# Designing a minibinder for a LAGLIDADG homing endonuclease

The target is a LAGLIDADG family homing endonuclease from Terrisporobacter, or possibly one domain of it.

Target sequence: MTKIPFEYRKDYIRGLFDGDGHIEEKRIDLVGSQEVLEYVQRYLKETCDIHVNKILEHCNTKRIYIGFNRYKVLKHLYYDGCISLDRKYKTVKLLLQVAMLKSGKIGSDSLNI

Starting minibinder, 63 residues: MRRRFLLRVRVNGQDFAIGQDEDGEFYVAPAAAAASRERAPDDLQRDGRPLSIEEVLDLVRRQ

The two are predicted to dock like this:
Amino acid sequence: MTKIPFEYRKDYIRGLFDGDGHIEEKRIDLVGSQEVLEYVQRYLKETCDIHVNKILEHCNTKRIYIGFNRYKVLKHLYYDGCISLDRKYKTVKLLLQVAMLKSGKIGSDSLNI
Amino acid sequence: MRRRFLLRVRVNGQDFAIGQDEDGEFYVAPAAAAASRERAPDDLQRDGRPLSIEEVLDLVRRQ
């Protein structure tokens, strides 16, 4: 895991979220092995300055979840022009726009463009 | 087709769940289907047409 070339780390992490990530308004989570999830935690700390969430047991797998910092993570991973699953990218864009609307940063008229 | 929960909206005192299917289409379901994120999305109905992003945002604005 720590042997992934630096220039591919972001793409690798996004691929994990595409395949095994769950994204909703109030939280995102990722399932995986202990080793993979520890790598993700270190990556997010190093690249986004995000405090690591506790790795949780869930059946025969492990899980992390991200609440407060979820939109910082999503903006980092799902940037314009990234290669991702279309449905996941569409979900991310919707939820980022919902967050902006609730914070008062955009109005409904600007969304019609 | 399975649907995944995304967010809940409350309009005029009534709760709705917004979900997404595997093709990326958004759907709305009434309060009885406003489920925890742990529910399978099969109980989100297809009784309405899919919603655009703009239509979902309009619902959010109205809460």
């Amino acid at each position: 895991m720590t042997k992934i070339p630096f220039e591919y780390r972001k793409d690798y992490i996004r691929g994990l979220f595409d395949g095994d990530g769950h994204i909703e308004e109030k939280r995102i989570d990722l399932v995986g092995s202990q080793e993979v999830l520890e790598y993700v935690q270190r990556y997010l700390k190093e690249t986004c300055d995000i405090h690591v969430n506790k790795i949780l047991e869930h059946c025969n797998t492990k899980r992390i979840y991200i609440g407060f910092n979820r939109y910082k993570v999503l903006k980092h991973l799902y940037y314009d022009g990234c290669i991702s699953l279309d449905r996941k990218y569409k979900t991310v864009k919707l939820l980022l726009q919902v967050a902006m609307l609730k914070s008062g940063k955009i109005g409904s008229d600007s969304l019609n463009i | 087709m399975r649907r995944r929960f995304l967010l809940r909206v409350r309009v005029n005192g009534q709760d709705f769940a917004i979900g997404q299917d595997e093709d990326g289409e958004f759907y709305v379901a009434p309060a009885a289907a406003a489920a925890s994120r742990e529910r399978a999305p099969d109980d989100l109905q297809r009784d309405g047409r899919p919603l655009s992003i703009e239509e979902v945002l309009d619902l959010v604005r109205r809460q």

All structures and changes in binding described here come from computation, not from measurement.

## The first helix and first strand

The first step was R37K, in the binder's first helix, where R37 had no steady contact with the target. The substitution was predicted to bind better, and it became the parent. K37 formed a salt bridge with the target's E24, despite the like charge of the target's R27 nearby. Elsewhere, binder I53 settled against target L94, while binder L57 lost target V98. The new charge pair may have contributed to the gain.

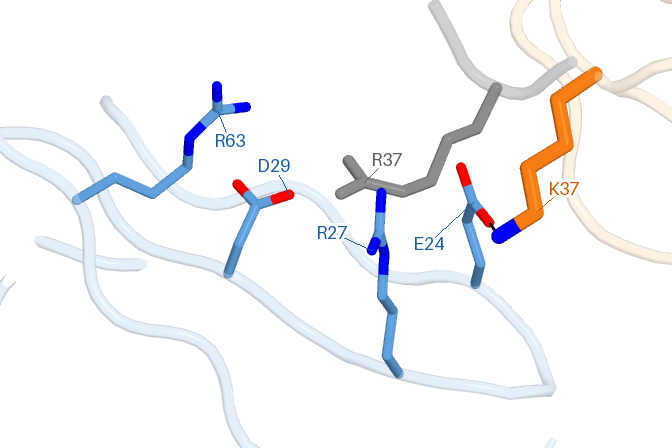
R37K beside the target's E24, R27, D29 and R63, with the old side chain in gray, the new one in orange and target residues in blue. The close-ups each come from a single predicted structure, whose polar contacts are dashed; the text goes by what most predictions agree on, which may be fewer bonds.

Next came F5N, in the first strand, where F5 lay against the target's E24. This was expected to reduce affinity sharply and was dropped. The binder took a different pose, with N5 only grazing target E25. The broad aromatic ring may have supplied a surface, or support for the strand, that a small amide could not.

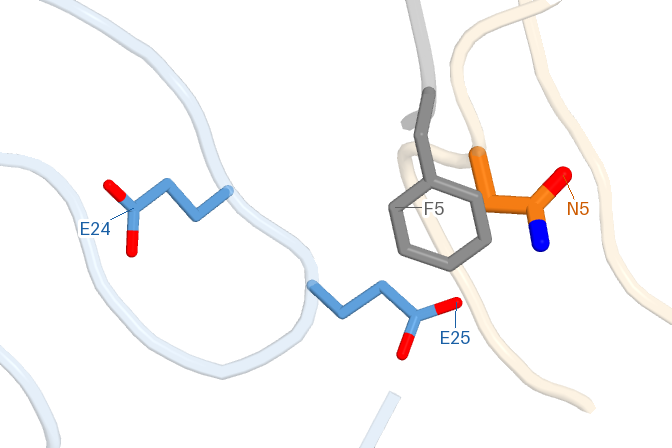
F5N with the target's E24 and E25.

## The end of the second helix and the central sheet

R62Q replaced an arginine in the second helix that just brushed the target's K105. Predicted binding was essentially unchanged, and the parent stayed. Q62 made no steady target contact, suggesting that this position has little to do with the interface.

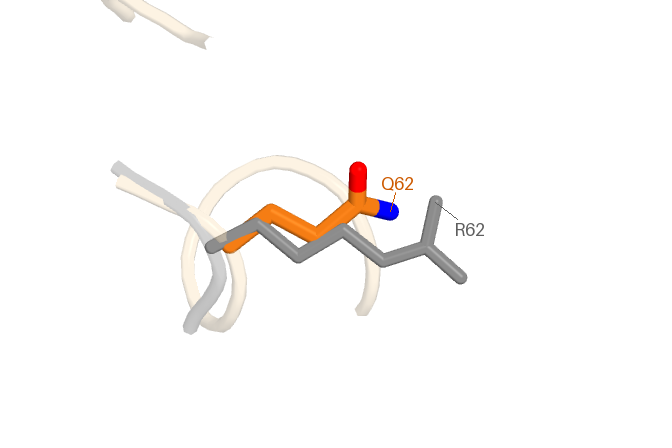
R62Q, with no target residue near enough to be drawn.

Two residues earlier, V60S changed a valine that nestled among the target's V98, L101 and K102 and hydrogen-bonded to K105 through its backbone. The variant was predicted to bind far worse, and could not be placed reliably on the target. Serine is smaller and polar, so it probably left this largely hydrophobic patch poorly covered.

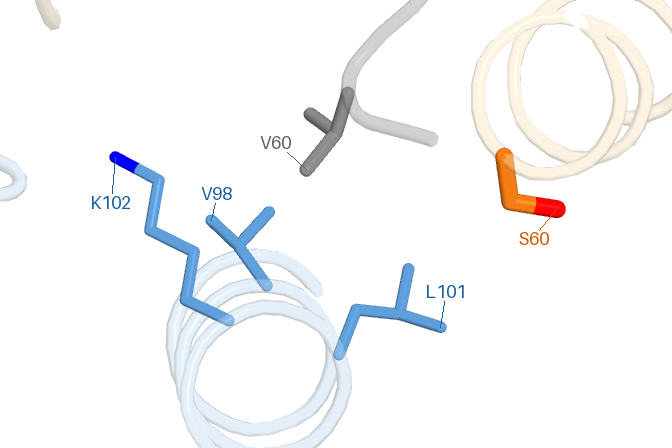
V60S laid onto the parent's pose, with the target's V98, L101 and K102.

The following step combined R4M, F26Q and R61A. In the parent, R4 rested on the target's H22, near the like charge of R87. F26, in the third strand, covered target K90 and L94, and R61 lay on target L101 with a backbone hydrogen bond to K105. Together they were expected to hurt badly, and no dependable pose emerged. Losing the aromatic cover on L94 is a plausible cause, but all three sites had touched the target.

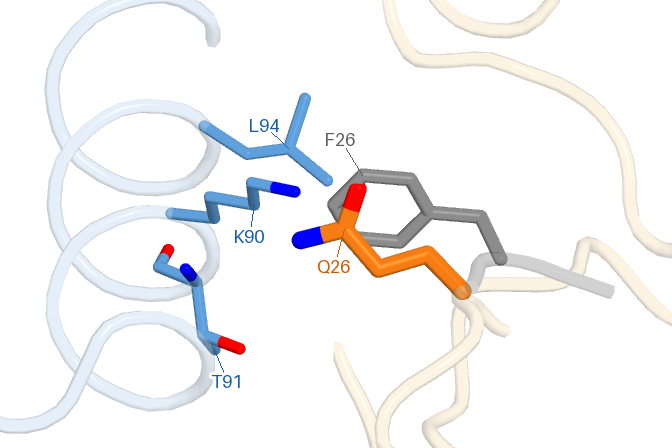
F26Q with the target's K90, T91 and L94.

Q63Y altered the binder's terminal residue, whose backbone hydrogen-bonded to the target's K105. The variant was predicted to bind much worse, with its placement left uncertain. The contacts do not explain this, since tyrosine could in principle make the same backbone bond.

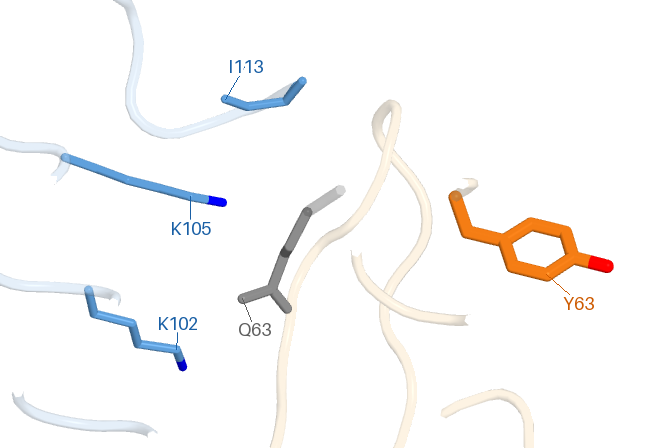
Q63Y laid onto the parent's pose, with the target's K102, K105 and I113.

F5D, L57F and R61Y were tried together. F5 had lain against the target's E24, L57 against L94, Q97 and L101, and R61 against L101, with its backbone bonded to K105. The trio was expected to reduce affinity greatly. None of the new residues held a steady contact, and the pose shifted. Binder F26, D42 and L44 picked up target T91, K102 and L101 respectively, but the K37 salt bridge and the I53 contact vanished. An acid near target E24 and two bulky rings on the helix could each have contributed.

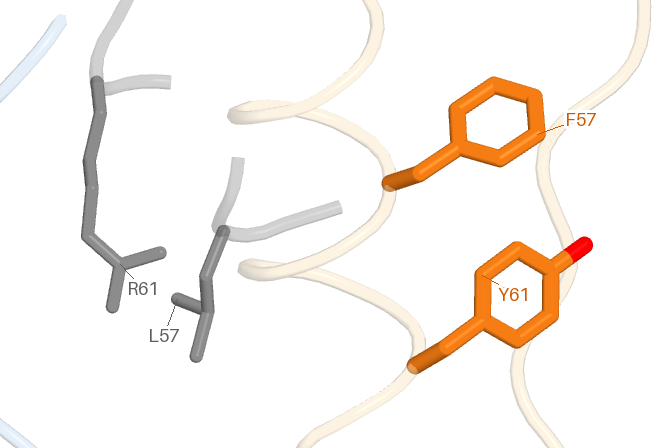
L57F and R61Y, with the old binder laid onto the new pose and no target residue near enough to be drawn.

## Around the target's K90, T91 and L94

Another step brought in E22D, I53V and Q63M. E22, in a binder loop, skimmed the target's R87, I53 sat on target L94, and Q63 made its backbone bond to target K105. The combination was predicted to bind worse and was set aside. D22 still skimmed R87, V53 only lightly touched target K90, L94 and Q97, and M63 leaned on target K102. Binder R4 stopped resting on target H22, and K37 lost its salt bridge. The interface seems to have loosened, though no single substitution can be blamed.

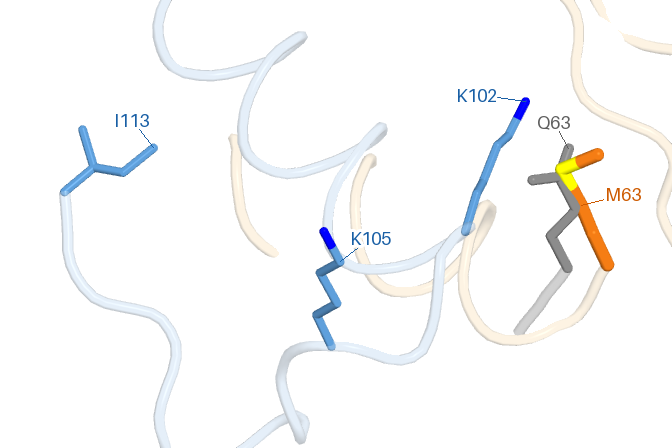
Q63M with the target's K102, K105 and I113.

I53D, on its own, put an acid in place of the isoleucine on the target's L94. It was expected to enhance affinity and was carried forward. In a shifted pose, D53 made a salt bridge with target K90 and lay against both K90 and I113. Binder L7, F26 and L57 gained contacts with target L95, I113 and L111 respectively, while L57 left target L94 and K37 gave up its salt bridge. Position 53 apparently borders both hydrophobic and charged surface, and the gain may reflect the whole rearrangement as much as the new charge pair.

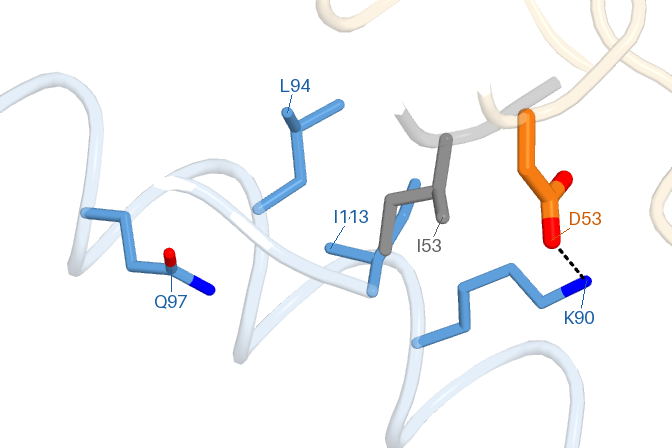
I53D with the target's K90, L94, Q97 and I113.

From this parent came L7T, L57V and Q63G. L7, in the first strand, touched the target's E25, L95 and V98. L57 now lay along target L111, N112 and I113, and Q63 was in faint contact with target V98 and K102. The variant was predicted to bind far worse, and its position on the target was unresolved. Shortening two leucines probably removed useful hydrophobic contact, though the flexible glycine may also have mattered.

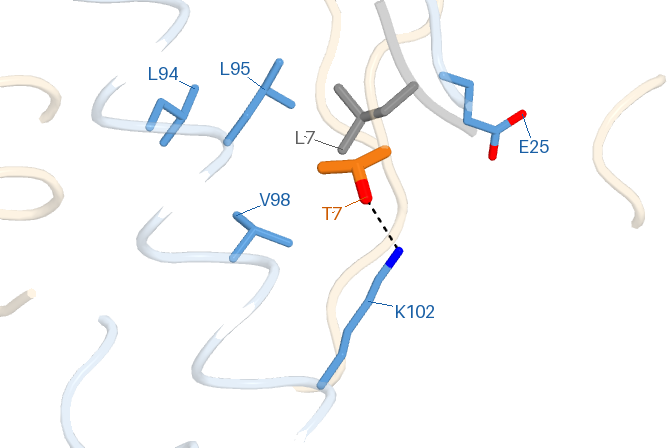
L7T with the target's E25, L94, L95, V98 and K102.

Q20N shortened a glutamine in the second strand that hydrogen-bonded to the target's T91. This one substitution was expected to hurt severely, and it gave no trustworthy pose. Asparagine carries the same amide on a chain one carbon shorter, so reach was probably the problem: hydrogen bonds are sensitive to both distance and angle.

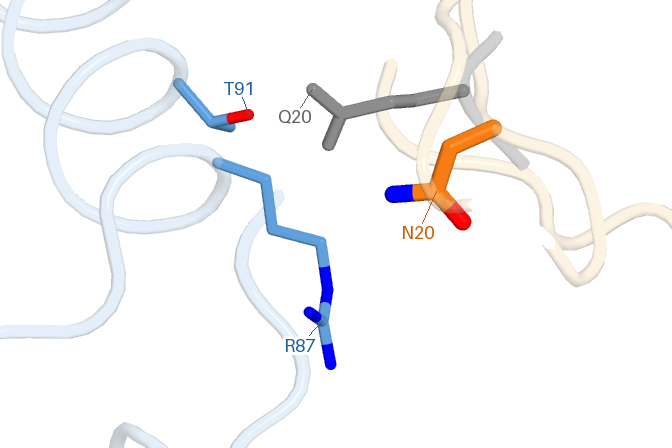
Q20N laid onto the parent's pose, with the target's R87 and T91.

L51I, S52T and D53V changed three consecutive residues leading into the second helix. Loop residues L51 and S52 had no steady target contact, while D53 paired with the target's K90 and touched I113. The set was predicted to bind better and became the parent. I51 and T52 stayed clear of the target, and V53 rested on target L94.

The pose shifted again. Binder Q20 bonded to the backbone of target R87, and K37 regained its bridge to target E24. In exchange, binder L7 left target L95, F26 left target I113, and E22 lost a backbone bond to target R87. V53 had also appeared in an unfavorable combination earlier, so its value may depend on its companions, perhaps through their effect on the loop's shape.

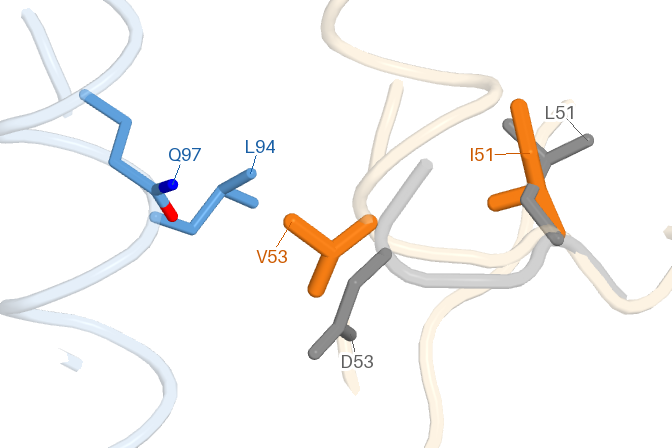
D53V and L51I, with the old binder laid onto the new pose and the target's L94 and Q97.

## The face of the second helix and the surrounding contacts

Q20S, V56L and L57N came next. Q20 hydrogen-bonded to the target's T91 and the backbone of R87, V56 sat on target L94, and L57 fitted among target Q97, V98, L101 and S108. A large drop in affinity was predicted. S20 scarcely reached T91, while L56 stayed on L94. N57 moved to target I113 and bonded to its backbone, and binder V53 touched I113 too. Binder V60 lost target K102, and R61 lost target L101. The short serine and the polar asparagine are likelier causes than L56, though none was isolated.

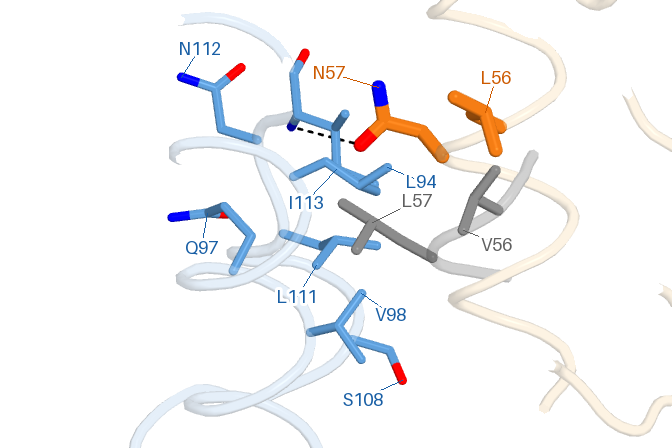
L57N and V56L with the target's L94, Q97, V98, S108, L111, N112 and I113.

The next step joined D15T, E22D and K37R. D15 had no steady target contact, E22 grazed the target's R87, and K37 bridged to target E24 near R27. They were expected neither to help nor to hurt appreciably, and the parent was kept. T15 remained out of contact, D22 made a backbone hydrogen bond to R87, and R37 preserved the salt bridge. In this setting, either basic residue seemed able to serve at position 37.

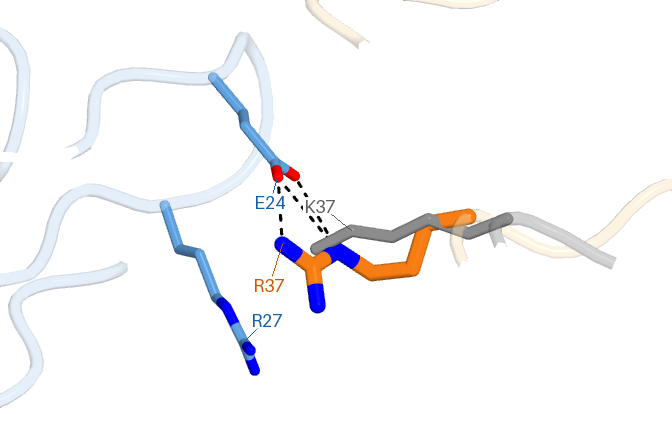
K37R with the target's E24 and R27.

R8Y, E22K and L57A replaced two residues with only glancing contacts, R8 at the target's E25 and E22 at its R87, along with the leucine set among target Q97, V98, L101 and S108. This variant was predicted to bind much worse. Y8 brushed target E25 and K102, K22 brushed R87, and A57 kept just a trace of contact with L101. Losing the leucine's bulk is the simplest explanation, although K22 also brought a positive charge near an arginine.

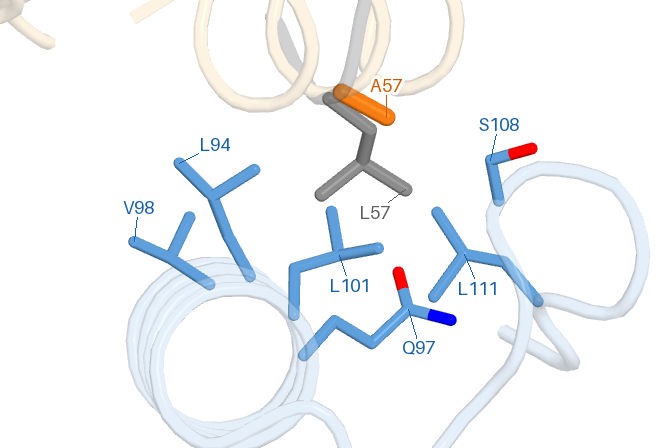
L57A with the target's L94, Q97, V98, L101, S108 and L111.

R4M, L7K and E25D were then made together. R4 hydrogen-bonded to the target's H22, near the like charge of K88. L7 lay against target E25 and V98, and the binder's own E25 lightly touched target K90. The expected effect was a steep loss of affinity, with no reliable placement of the binder. Methionine cannot reproduce arginine's hydrogen bond, and lysine would bring a charge to hydrophobic V98, so either could have been costly.

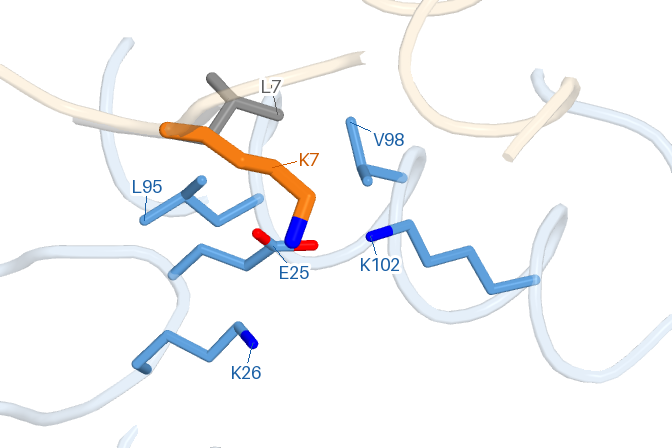
L7K laid onto the parent's pose, with the target's E25, K26, L95, V98 and K102.

D21Q, V56E and L57Q changed an aspartate at the fringe of the target's R87, the valine on target L94, and the leucine among target Q97, V98, L101 and S108. The combination was expected to hurt greatly, and the binding pose could not be pinned down. Two polar side chains on the hydrophobic face of the helix probably suited the target's leucines and valine poorly.

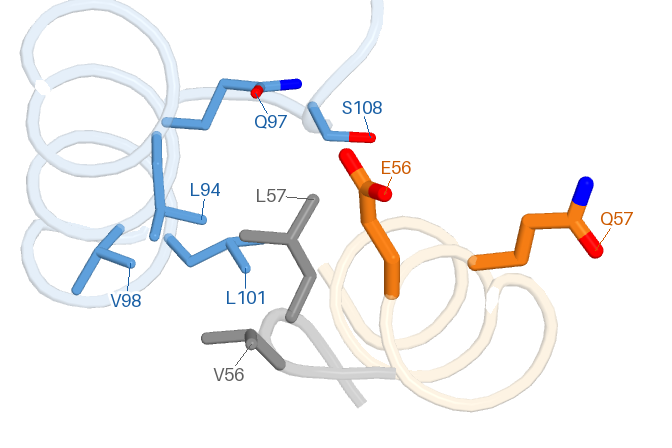
L57Q and V56E laid onto the parent's pose, with the target's L94, Q97, V98, L101 and S108.

## What this target wants

The best design carried R37K, L51I, S52T and I53V, the last reached by way of aspartate. It was predicted to bind far better than the starting design, with a confidently modelled interface.

Final sequence: MRRRFLLRVRVNGQDFAIGQDEDGEFYVAPAAAAASKERAPDDLQRDGRPITVEEVLDLVRRQ

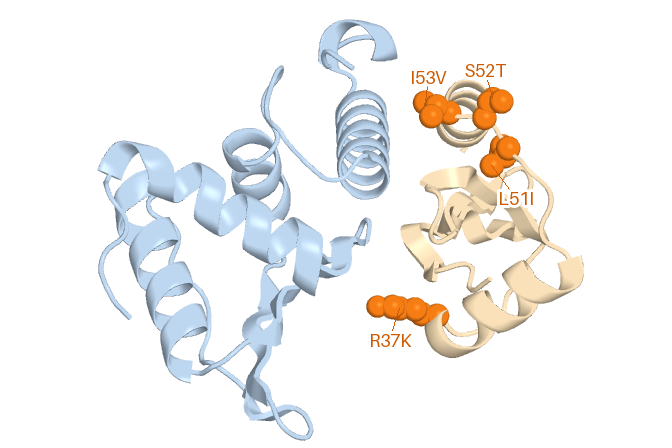
The final complex, with the target in pale blue, the binder in pale orange and side chains that differ from the start as orange spheres.

The predictions favor hydrophobic cover along the target helix bearing L94, V98 and L101. Binder F26, V53 and V56 met L94, L7 reached V98, and L57 and V60 covered V98 and L101, with R61 also lying on L101. Valine at 60 has direct support from a single substitution. Leucine at 57 was favored over smaller, polar and aromatic replacements, although these always came with other changes.

Around that patch, the predictions favor well-placed polar groups. Binder position 20 needs glutamine's reach to target T91 and the backbone of R87. R4 bonded to target H22, the backbone of L6 paired with target E25, and a basic residue at 37 could bridge to target E24. Position 53 was more adaptable, taking valine against target L94 or aspartate against target K90, depending on its neighbors and the pose.

The predictions argue against shortening Q20, putting small polar residues in place of F5 or V60, and placing tyrosine at 63. Combinations that made L7, F26, V56 or L57 polar also fared poorly and are best avoided.